Notebook: a minibinder for a cofilin-family protein from Anaeramoeba ignava

The target is the cofilin/actin-depolymerizing factor of Anaeramoeba ignava, possibly one domain of a longer protein. Proteins of this family bind actin and help take its filaments apart. The binder is a minibinder of 88 residues. Which way each edit moves binding is a computational prediction, as are all the structures, and no measurement has confirmed any of it.

Target sequence: MDAGIRAEDECIKKFNEFKMGNSISYLIYRLSDDLKRIIIEKIGEKEETFEDFVSSFPDESCRYGVYCVNYEIDDGSKRSKIVFFSWNPEKAPTKEKMLFASSRSNFKKQLVGLSVEFAVSDKNEFMIENVIEKVTSKFK

Starting design: GSYELTVVWKEPFYVPAFIALIQDYRAKNPELAAQPVEFKGKGKTLTITNKSRILMLFIVEVLEELVEEVVDPKAMKKLLKKYKKALQ

In silico complex, binder last:
Amino acid sequence: MDAGIRAEDECIKKFNEFKMGNSISYLIYRLSDDLKRIIIEKIGEKEETFEDFVSSFPDESCRYGVYCVNYEIDDGSKRSKIVFFSWNPEKAPTKEKMLFASSRSNFKKQLVGLSVEFAVSDKNEFMIENVIEKVTSKFK
Amino acid sequence: GSYELTVVWKEPFYVPAFIALIQDYRAKNPELAAQPVEFKGKGKTLTITNKSRILMLFIVEVLEELVEEVVDPKAMKKLLKKYKKALQ
Repeated sequence: MDAGIRAEDECIKKFNEFKMGNSISYLIYRLSDDLKRIIIEKIGEKEETFEDFVSSFPDESCRYGVYCVNYEIDDGSKRSKIVFFSWNPEKAPTKEKMLFASSRSNFKKQLVGLSVEFAVSDKNEFMIENVIEKVTSKFK
Repeated sequence: GSYELTVVWKEPFYVPAFIALIQDYRAKNPELAAQPVEFKGKGKTLTITNKSRILMLFIVEVLEELVEEVVDPKAMKKLLKKYKKALQ
């Protein structure tokens, strides 16, 4: 069940470009000002880093994000997994947190190819090492 | 041995949205995830029944932050104050 919030078509289009190409390093999504749609806030350029991605998440508002994580498994094989981020900081308005929680499942379904969700509310936990641990615990 | 709270929201979309918020909280807390909670939603009305004092405190605190989104904020503030006192 969701609150009737709809993702703009561009959200899905850019996700597919991010997934299938190499020109987009990440995407940041937010709610529109009228709280009725999920929209793209930022498209990460190819050279941007994970630190640039983390910096894009504001302290006072909720966001979703996608980032492609590269890691190595026990036999030395390299893997890439698309991770969905749910950013819900303490300072975000409770109404916004509620709307993000209710919209998450339906929005994720539209982003075909997500591997893992990383829920985070504090920049201290928003570290690449923690993301890789989450990915490797699921796919080992 | 159960706690019950009924909320009448200004708009029907608040019902599934508030449920989602509560379920996210339960998922992050293993002890709460194991305990049953009942949601009865119809239109703008949501009734929550559960046995957990901790969950009920969370619901009350979140609802205080959302009190202007209910049909009668004054009555709800009064009720929530009574719940917080009783749940200490």

The site is centered on a target helix that runs through T94, K95, K97, M98, L99, A101, S102 and R104, with A3 from the target's N-terminal loop beside it. It mixes a greasy strip, where M98 and L99 are prominent, with the positive charges of K95, K97 and R104. In the starting model, two binder helices cover it. Helix 1 brings F13, Y14, A17, F18, A20, L21 and D24; helix 3 brings E65, L66 and E69. F13 packs on A3 and L99, while Y14, A17, F18, L21 and L66 gather around M98. D24 forms a salt bridge with R104, E69 forms one with K95, and E65 hydrogen-bonds to T94. The starting design is the first reference. Each variant is compared with the current reference and replaces it only if its predicted affinity is higher.

Variant 1. The edit is E69→K, on binder helix 3. In the reference, E69 lies against the target's K95 and forms a salt bridge with it. Predicted affinity decreases sharply, and the reference stays. The model no longer places the complex reliably, so no contacts can be read for K69. The likely reason is charge: lysine puts a positive group where the target already has one.

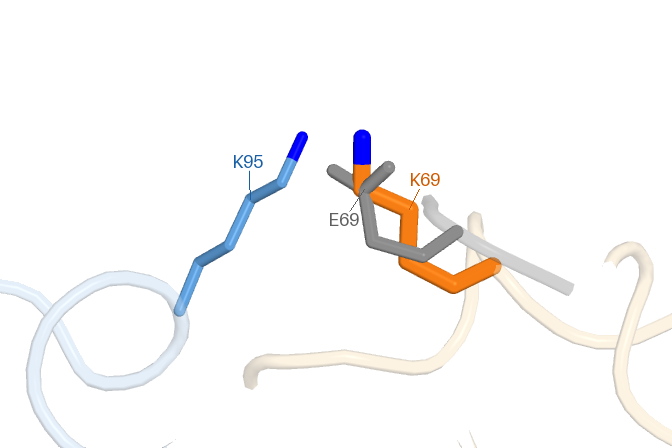
Close-up of E69→K, with the old side chain gray, the new one orange and the target's K95 blue. The close-ups each come from a single predicted structure, whose polar contacts are dashed; only those that persist from model to model count as bonds in the text.

Variant 2. The edit is F18→R, in the middle of binder helix 1. F18 packs its aromatic ring on the target's M98. Predicted affinity falls by a large margin, so the reference is unchanged. The position of R18 against the target is too uncertain to interpret. A charged side chain probably makes a poor substitute for a greasy ring next to methionine.

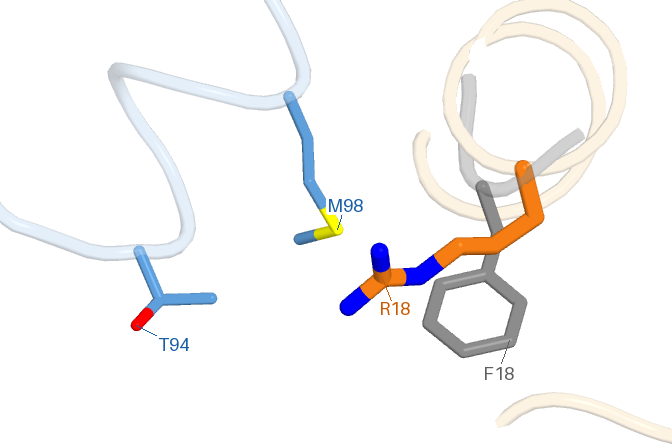
Close-up of F18→R, with the target's T94 and M98 drawn.

Variant 3. The edit is E69→R, at the position that pairs with K95 through a salt bridge and packing. A large decrease in predicted affinity follows, and the reference is kept. Again the complex has no dependable placement, and the contacts of R69 remain unknown. Arginine, like lysine, would set positive against positive at K95, which plausibly accounts for the drop.

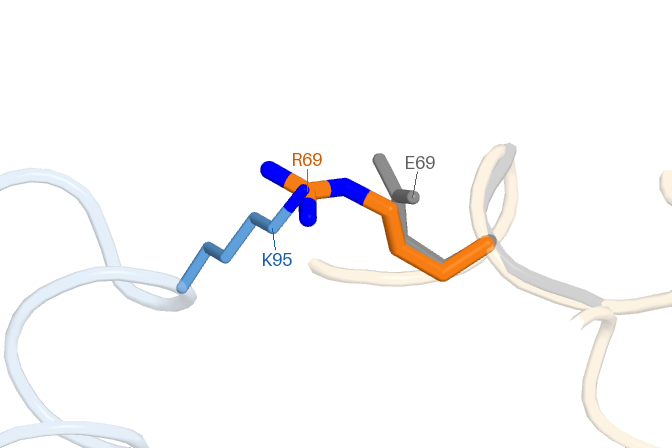
Close-up of E69→R, laid onto the earlier design's pose, with the target's K95 drawn.

Variant 4. The edit is K28→A, towards the far end of binder helix 1. K28 has no steady contact with the target. Predicted affinity increases greatly, and A28 is carried forward in the new reference. A28 does not touch the target either, and Y14 loses both its hydrogen bond to K95 and its packing there. The contacts therefore do not explain the gain. One possibility is that removing a positive charge eases long-range repulsion from a site rich in lysine and arginine.

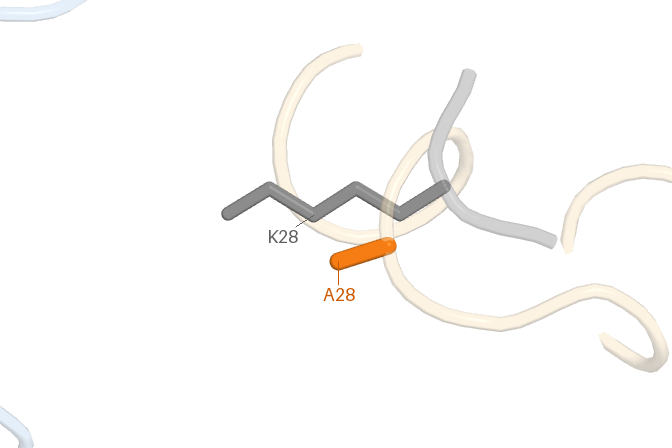
Close-up of K28→A, where no target residue is close enough to be drawn.

Variant 5. The edit is F18→Y, which adds a hydroxyl to the ring that packs on M98. Predicted affinity decreases by a wide margin, and the reference holds. Y18 still packs on M98, but the surroundings shift. Y14 regains its hydrogen bond and packing at K95 while losing M98, P16 comes to rest on D2, and E69 loses its packing and salt bridge with K95. The added polar group may sit badly in greasy surroundings, and the new contacts do not make up for the change.

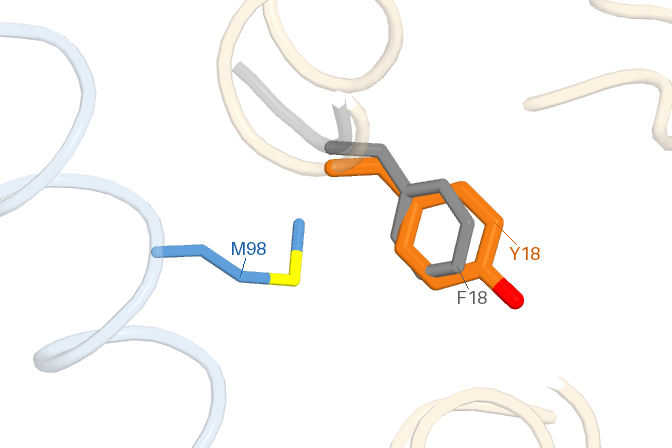
Close-up of F18→Y, with the target's M98 drawn.

Variant 6. The edit is Y14→F, near the start of binder helix 1. In the current reference, Y14 packs on M98. Removing its hydroxyl brings a large decrease in predicted affinity, and the reference does not change. F14 packs on both K95 and M98, so it touches more of the target than the tyrosine did. The listed contacts offer no explanation for the loss; they show only that extra packing need not bring a better prediction.

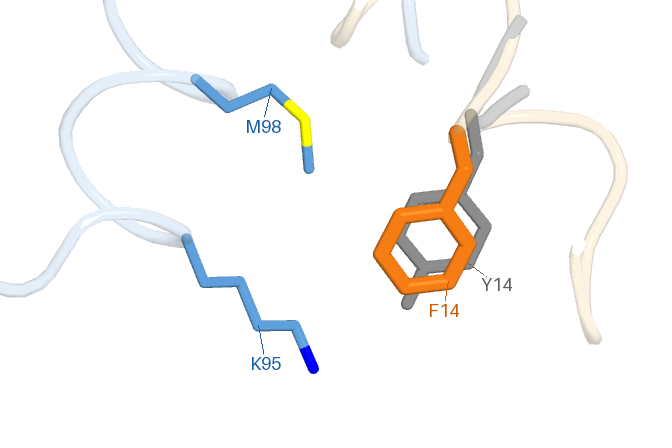
Close-up of Y14→F, with the target's K95 and M98 drawn.

Variant 7. The edit is E69→M, which swaps the acid facing K95 for an uncharged, greasy side chain of similar length. Predicted affinity drops steeply, leaving the reference in place. M69 packs on K95 and M98, but Y14 and L66 both lose their packing on M98. The missing negative charge is the probable cause, since methionine can touch K95 but cannot form a salt bridge with it.

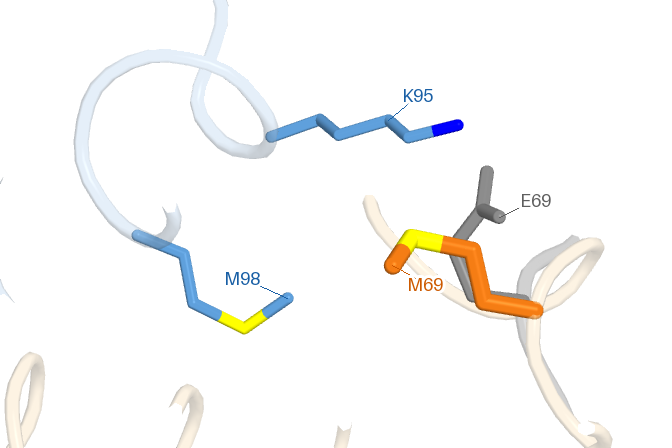
Close-up of E69→M, with the target's K95 and M98 drawn.

Variant 8. The edit is Y25→W, on binder helix 1. Y25 sits at the edge of the interface, where it makes only a marginal contact with the target's K97. Predicted affinity decreases clearly, though less than in the steepest drops so far, and the reference remains. W25 has no steady contact with the target. Tryptophan's larger ring may fit this edge less well, but so slight a contact explains the result only in part.

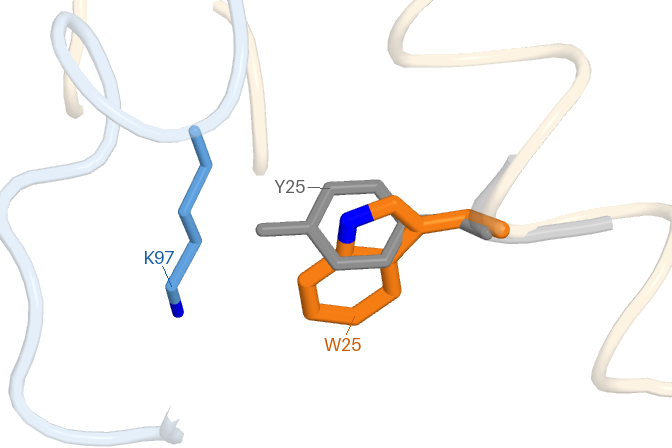
Close-up of Y25→W, with the target's K97 drawn.

Variant 9. The edit is E69→D, which keeps the negative charge opposite K95 on a shorter side chain. The reference has both packing and a salt bridge here. Predicted affinity is greatly reduced, and E69 stays. D69 retains the salt bridge but loses the packing on K95. The shorter side chain probably covers the lysine less well, which suggests that length matters here as well as charge.

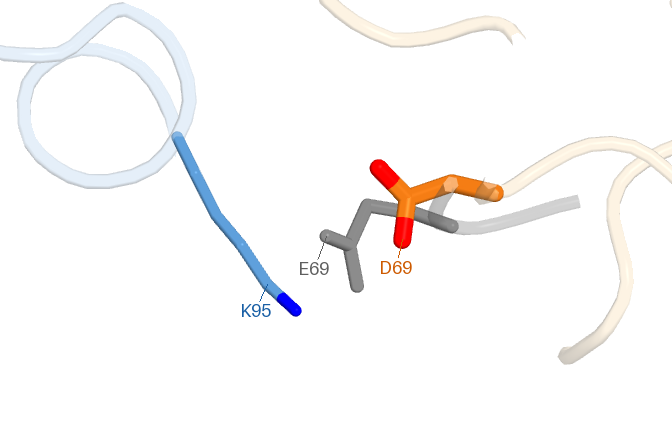
Close-up of E69→D, with the target's K95 drawn.

Variant 10. The edit is E65→H, on binder helix 3. E65 packs on the target's T94 and forms a hydrogen bond with it. The outcome is a large decrease in predicted affinity, so the edit is not carried forward. H65 still packs on T94 but without the hydrogen bond, while Y14 recovers its hydrogen bond and packing at K95. Losing the polar link to T94 is a plausible cost, one that the gain at Y14 does not offset.

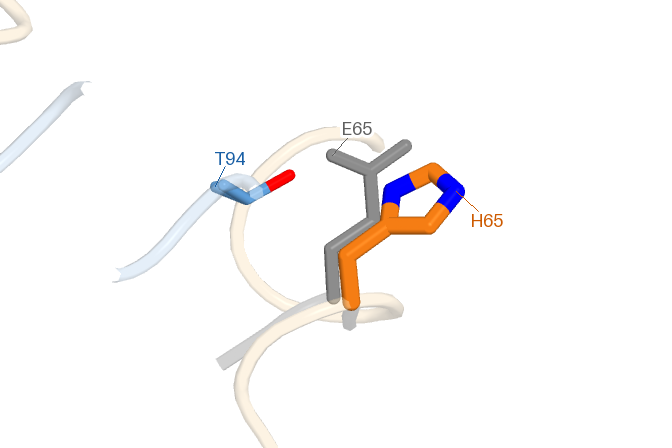
Close-up of E65→H, with the target's T94 drawn.

Variant 11. The edit is L66→H, beside E65 on binder helix 3. L66 packs on T94, K95 and M98. Predicted affinity decreases heavily, and the reference is retained. The model gives no trustworthy placement for H66. A stiff, polar ring may be hard to fit where a flexible, greasy side chain had been.

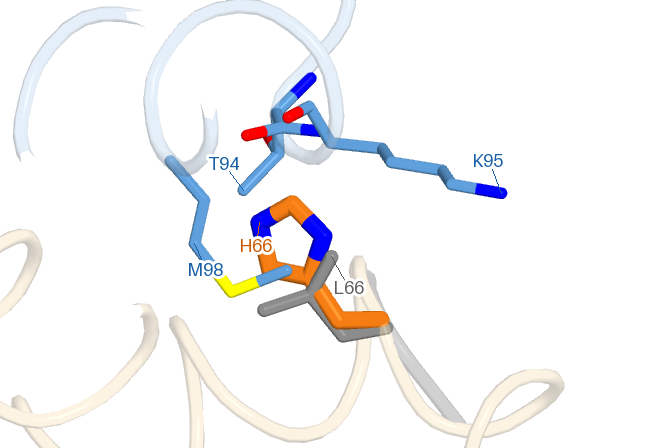
Close-up of L66→H, laid onto the earlier design's pose, with the target's T94, K95 and M98 drawn.

Variant 12. The edit is P16→N, in the early part of binder helix 1. P16 makes no steady contact with the target in the reference. Predicted affinity increases, a clear gain, and N16 joins A28 in the new reference. N16 has no steady target contact either, so the interface does not show where the benefit comes from. It may lie within the binder itself, as asparagine has a backbone NH that proline lacks.

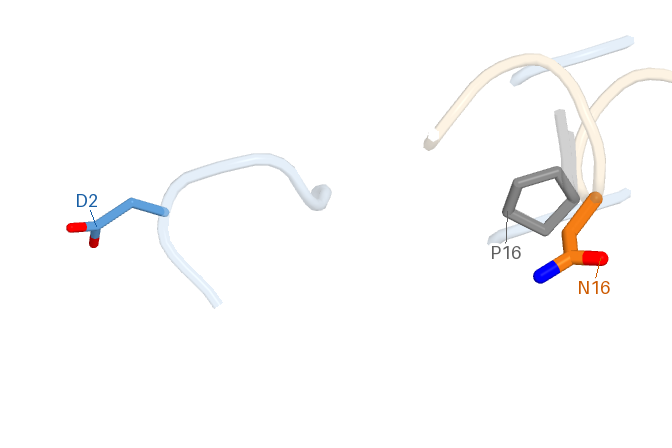
Close-up of P16→N, with the target's D2 drawn.

Variant 13. Two edits come together, F13→R on helix 1 and L66→S on helix 3. F13 packs on L99, and L66 packs on T94, K95 and M98. Predicted affinity increases clearly, and both edits enter the new reference. R13 now packs on D2, L35 and L99, and its side chain hydrogen-bonds to the backbone of L35. S66 keeps only T94. Elsewhere, W9 gains packing on M98, and Y14 gains packing on K95 and L99. Arginine's positive charge should suit the neighborhood of acidic D2, but the two edits were not separated, so neither can claim the gain.

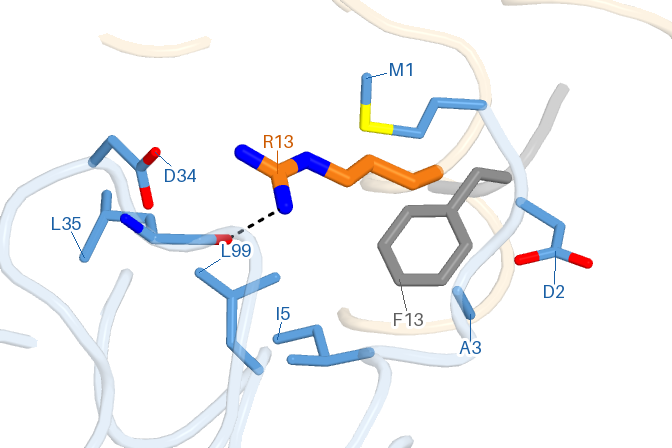
Close-up of F13→R, with the target's M1, D2, A3, I5, D34, L35 and L99 drawn.

Variant 14. The edit is L21→P, within binder helix 1. L21 packs on the target's K97 and M98. Predicted affinity decreases severely, and the reference stands. P21 keeps M98 but not K97. R13 trades L99 for A3, Y14 loses M98 and L99, and N16 gains packing on M1 and a side-chain hydrogen bond to the backbone of D2. Proline tends to disrupt a helix from within, which could explain why contacts shift so far from the edit.

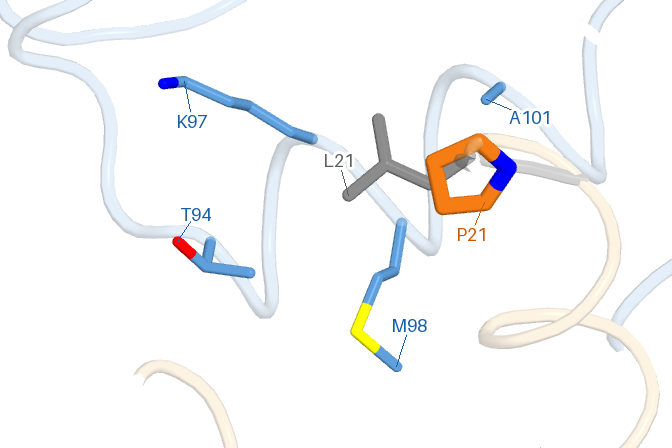
Close-up of L21→P, with the target's T94, K97, M98 and A101 drawn.

Variant 15. Two edits are made at once, D24→S on helix 1 and E69→H on helix 3. Both original residues form salt bridges, D24 with R104 and E69 with K95. Predicted affinity suffers a large decrease, and neither edit is kept. The modelled complex is too uncertain to show what S24 or H69 touches. Giving up two acidic side chains on a positively charged site is the likely trouble, though the share of each edit cannot be told.

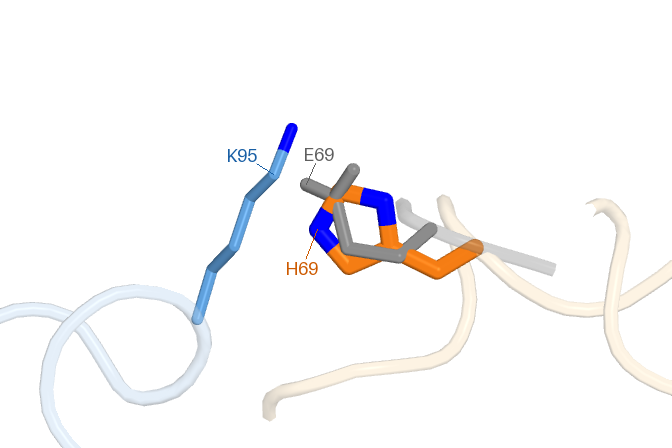
Close-up of E69→H, with the target's K95 drawn.

Variant 16. The edit is E69→K, now made in a reference that carries R13, N16, A28 and S66. E69 still packs on K95 and forms its salt bridge. Predicted affinity decreases sharply, and the reference is unaltered. No reliable contacts can be assigned to K69. The result matches that of the same edit in the starting design, and repulsion between two lysines remains the simplest inference.

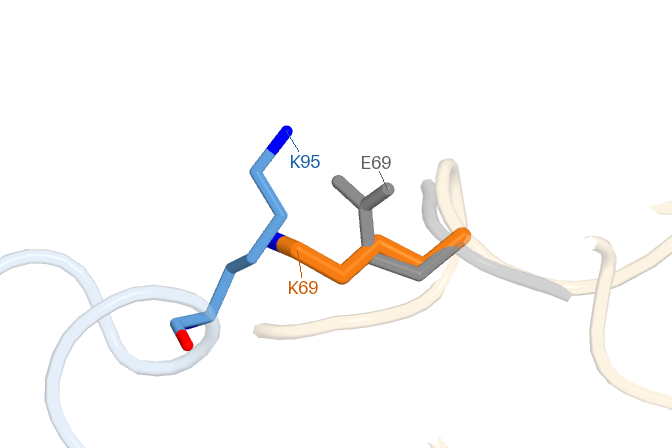
Close-up of E69→K, laid onto the earlier design's pose, with the target's K95 drawn.

Variant 17. The edit is E65→L, at the residue that packs on and hydrogen-bonds to T94. Predicted affinity falls far below that of the reference, which is kept. The placement of L65 is not dependable enough to describe. Leucine's side chain cannot form a hydrogen bond with T94, a likely part of the loss.

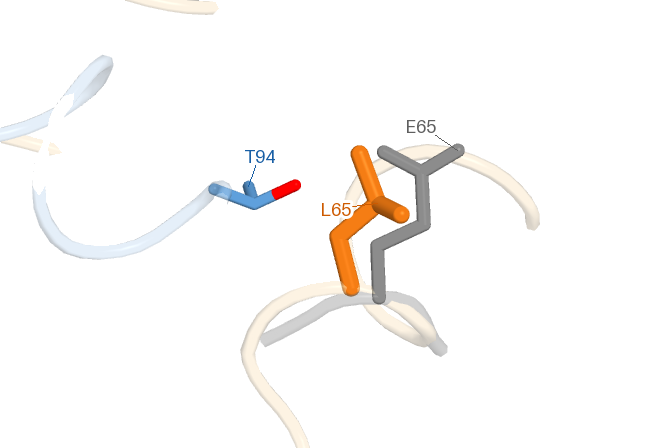
Close-up of E65→L, with the variant laid onto the earlier design's pose and the target's T94 drawn.

Variant 18. The edit is E65→D, which preserves the acid but shortens the side chain. E65 both packs on T94 and hydrogen-bonds to it. Predicted affinity decreases, plainly but not drastically, and E65 remains. D65 keeps both contacts with T94, yet Y14 loses its packing on M98 and S66 loses T94. The shorter side chain may draw the helices into a slightly different position.

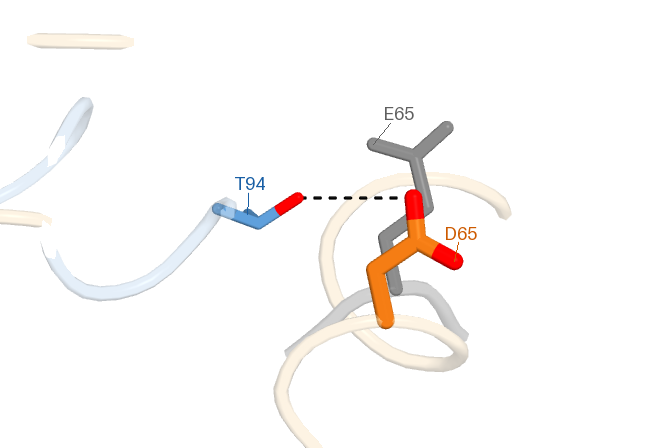
Close-up of E65→D, with the target's T94 drawn.

The overall best is therefore the reference set by variant 13, which carries F13→R, P16→N, K28→A and L66→S. Its predicted affinity is far higher than that of the starting design, and its interface is modelled with confidence.

Final design: GSYELTVVWKEPRYVNAFIALIQDYRAANPELAAQPVEFKGKGKTLTITNKSRILMLFIVEVLEESVEEVVDPKAMKKLLKKYKKALQ

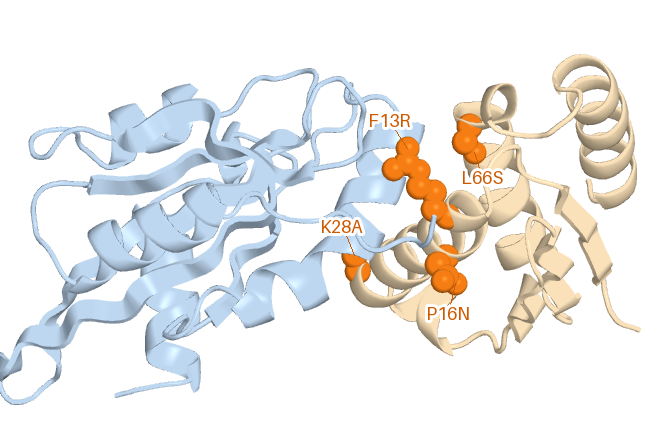
The whole final complex, with the target pale blue, the binder pale orange and the side chains that differ from the start shown as orange spheres.

What this target wants from a binder, as far as the predictions favor anything, is a greasy center flanked by well-placed acids. At the center is M98. F18 should stay a plain aromatic, since both arginine and tyrosine are predicted to be much weaker there. Y14 is favored over phenylalanine, for reasons the contacts do not reveal. L21 also serves the greasy strip, and proline should be avoided at that point in the helix.

Opposite K95, the predictions favor glutamate at position 69. Lysine, arginine, methionine and aspartate all do much worse, which points to a need for negative charge and length together. Glutamate is also preferred at position 65, facing T94: histidine and leucine cost a great deal, aspartate less. D24 pairs with R104 and is worth keeping on charge grounds, but it was changed only together with E69, so its own weight is unknown.

At the edge, R13 reaches D2 and L35, and S66 is acceptable alongside it; their separate effects remain open. Histidine at position 66 is disfavored, as is tryptophan at position 25. Finally, K28→A and P16→N show that residues without steady target contacts can still matter to the prediction. Avoid adding positive charge beside K95, and do not judge a design by its number of contacts alone.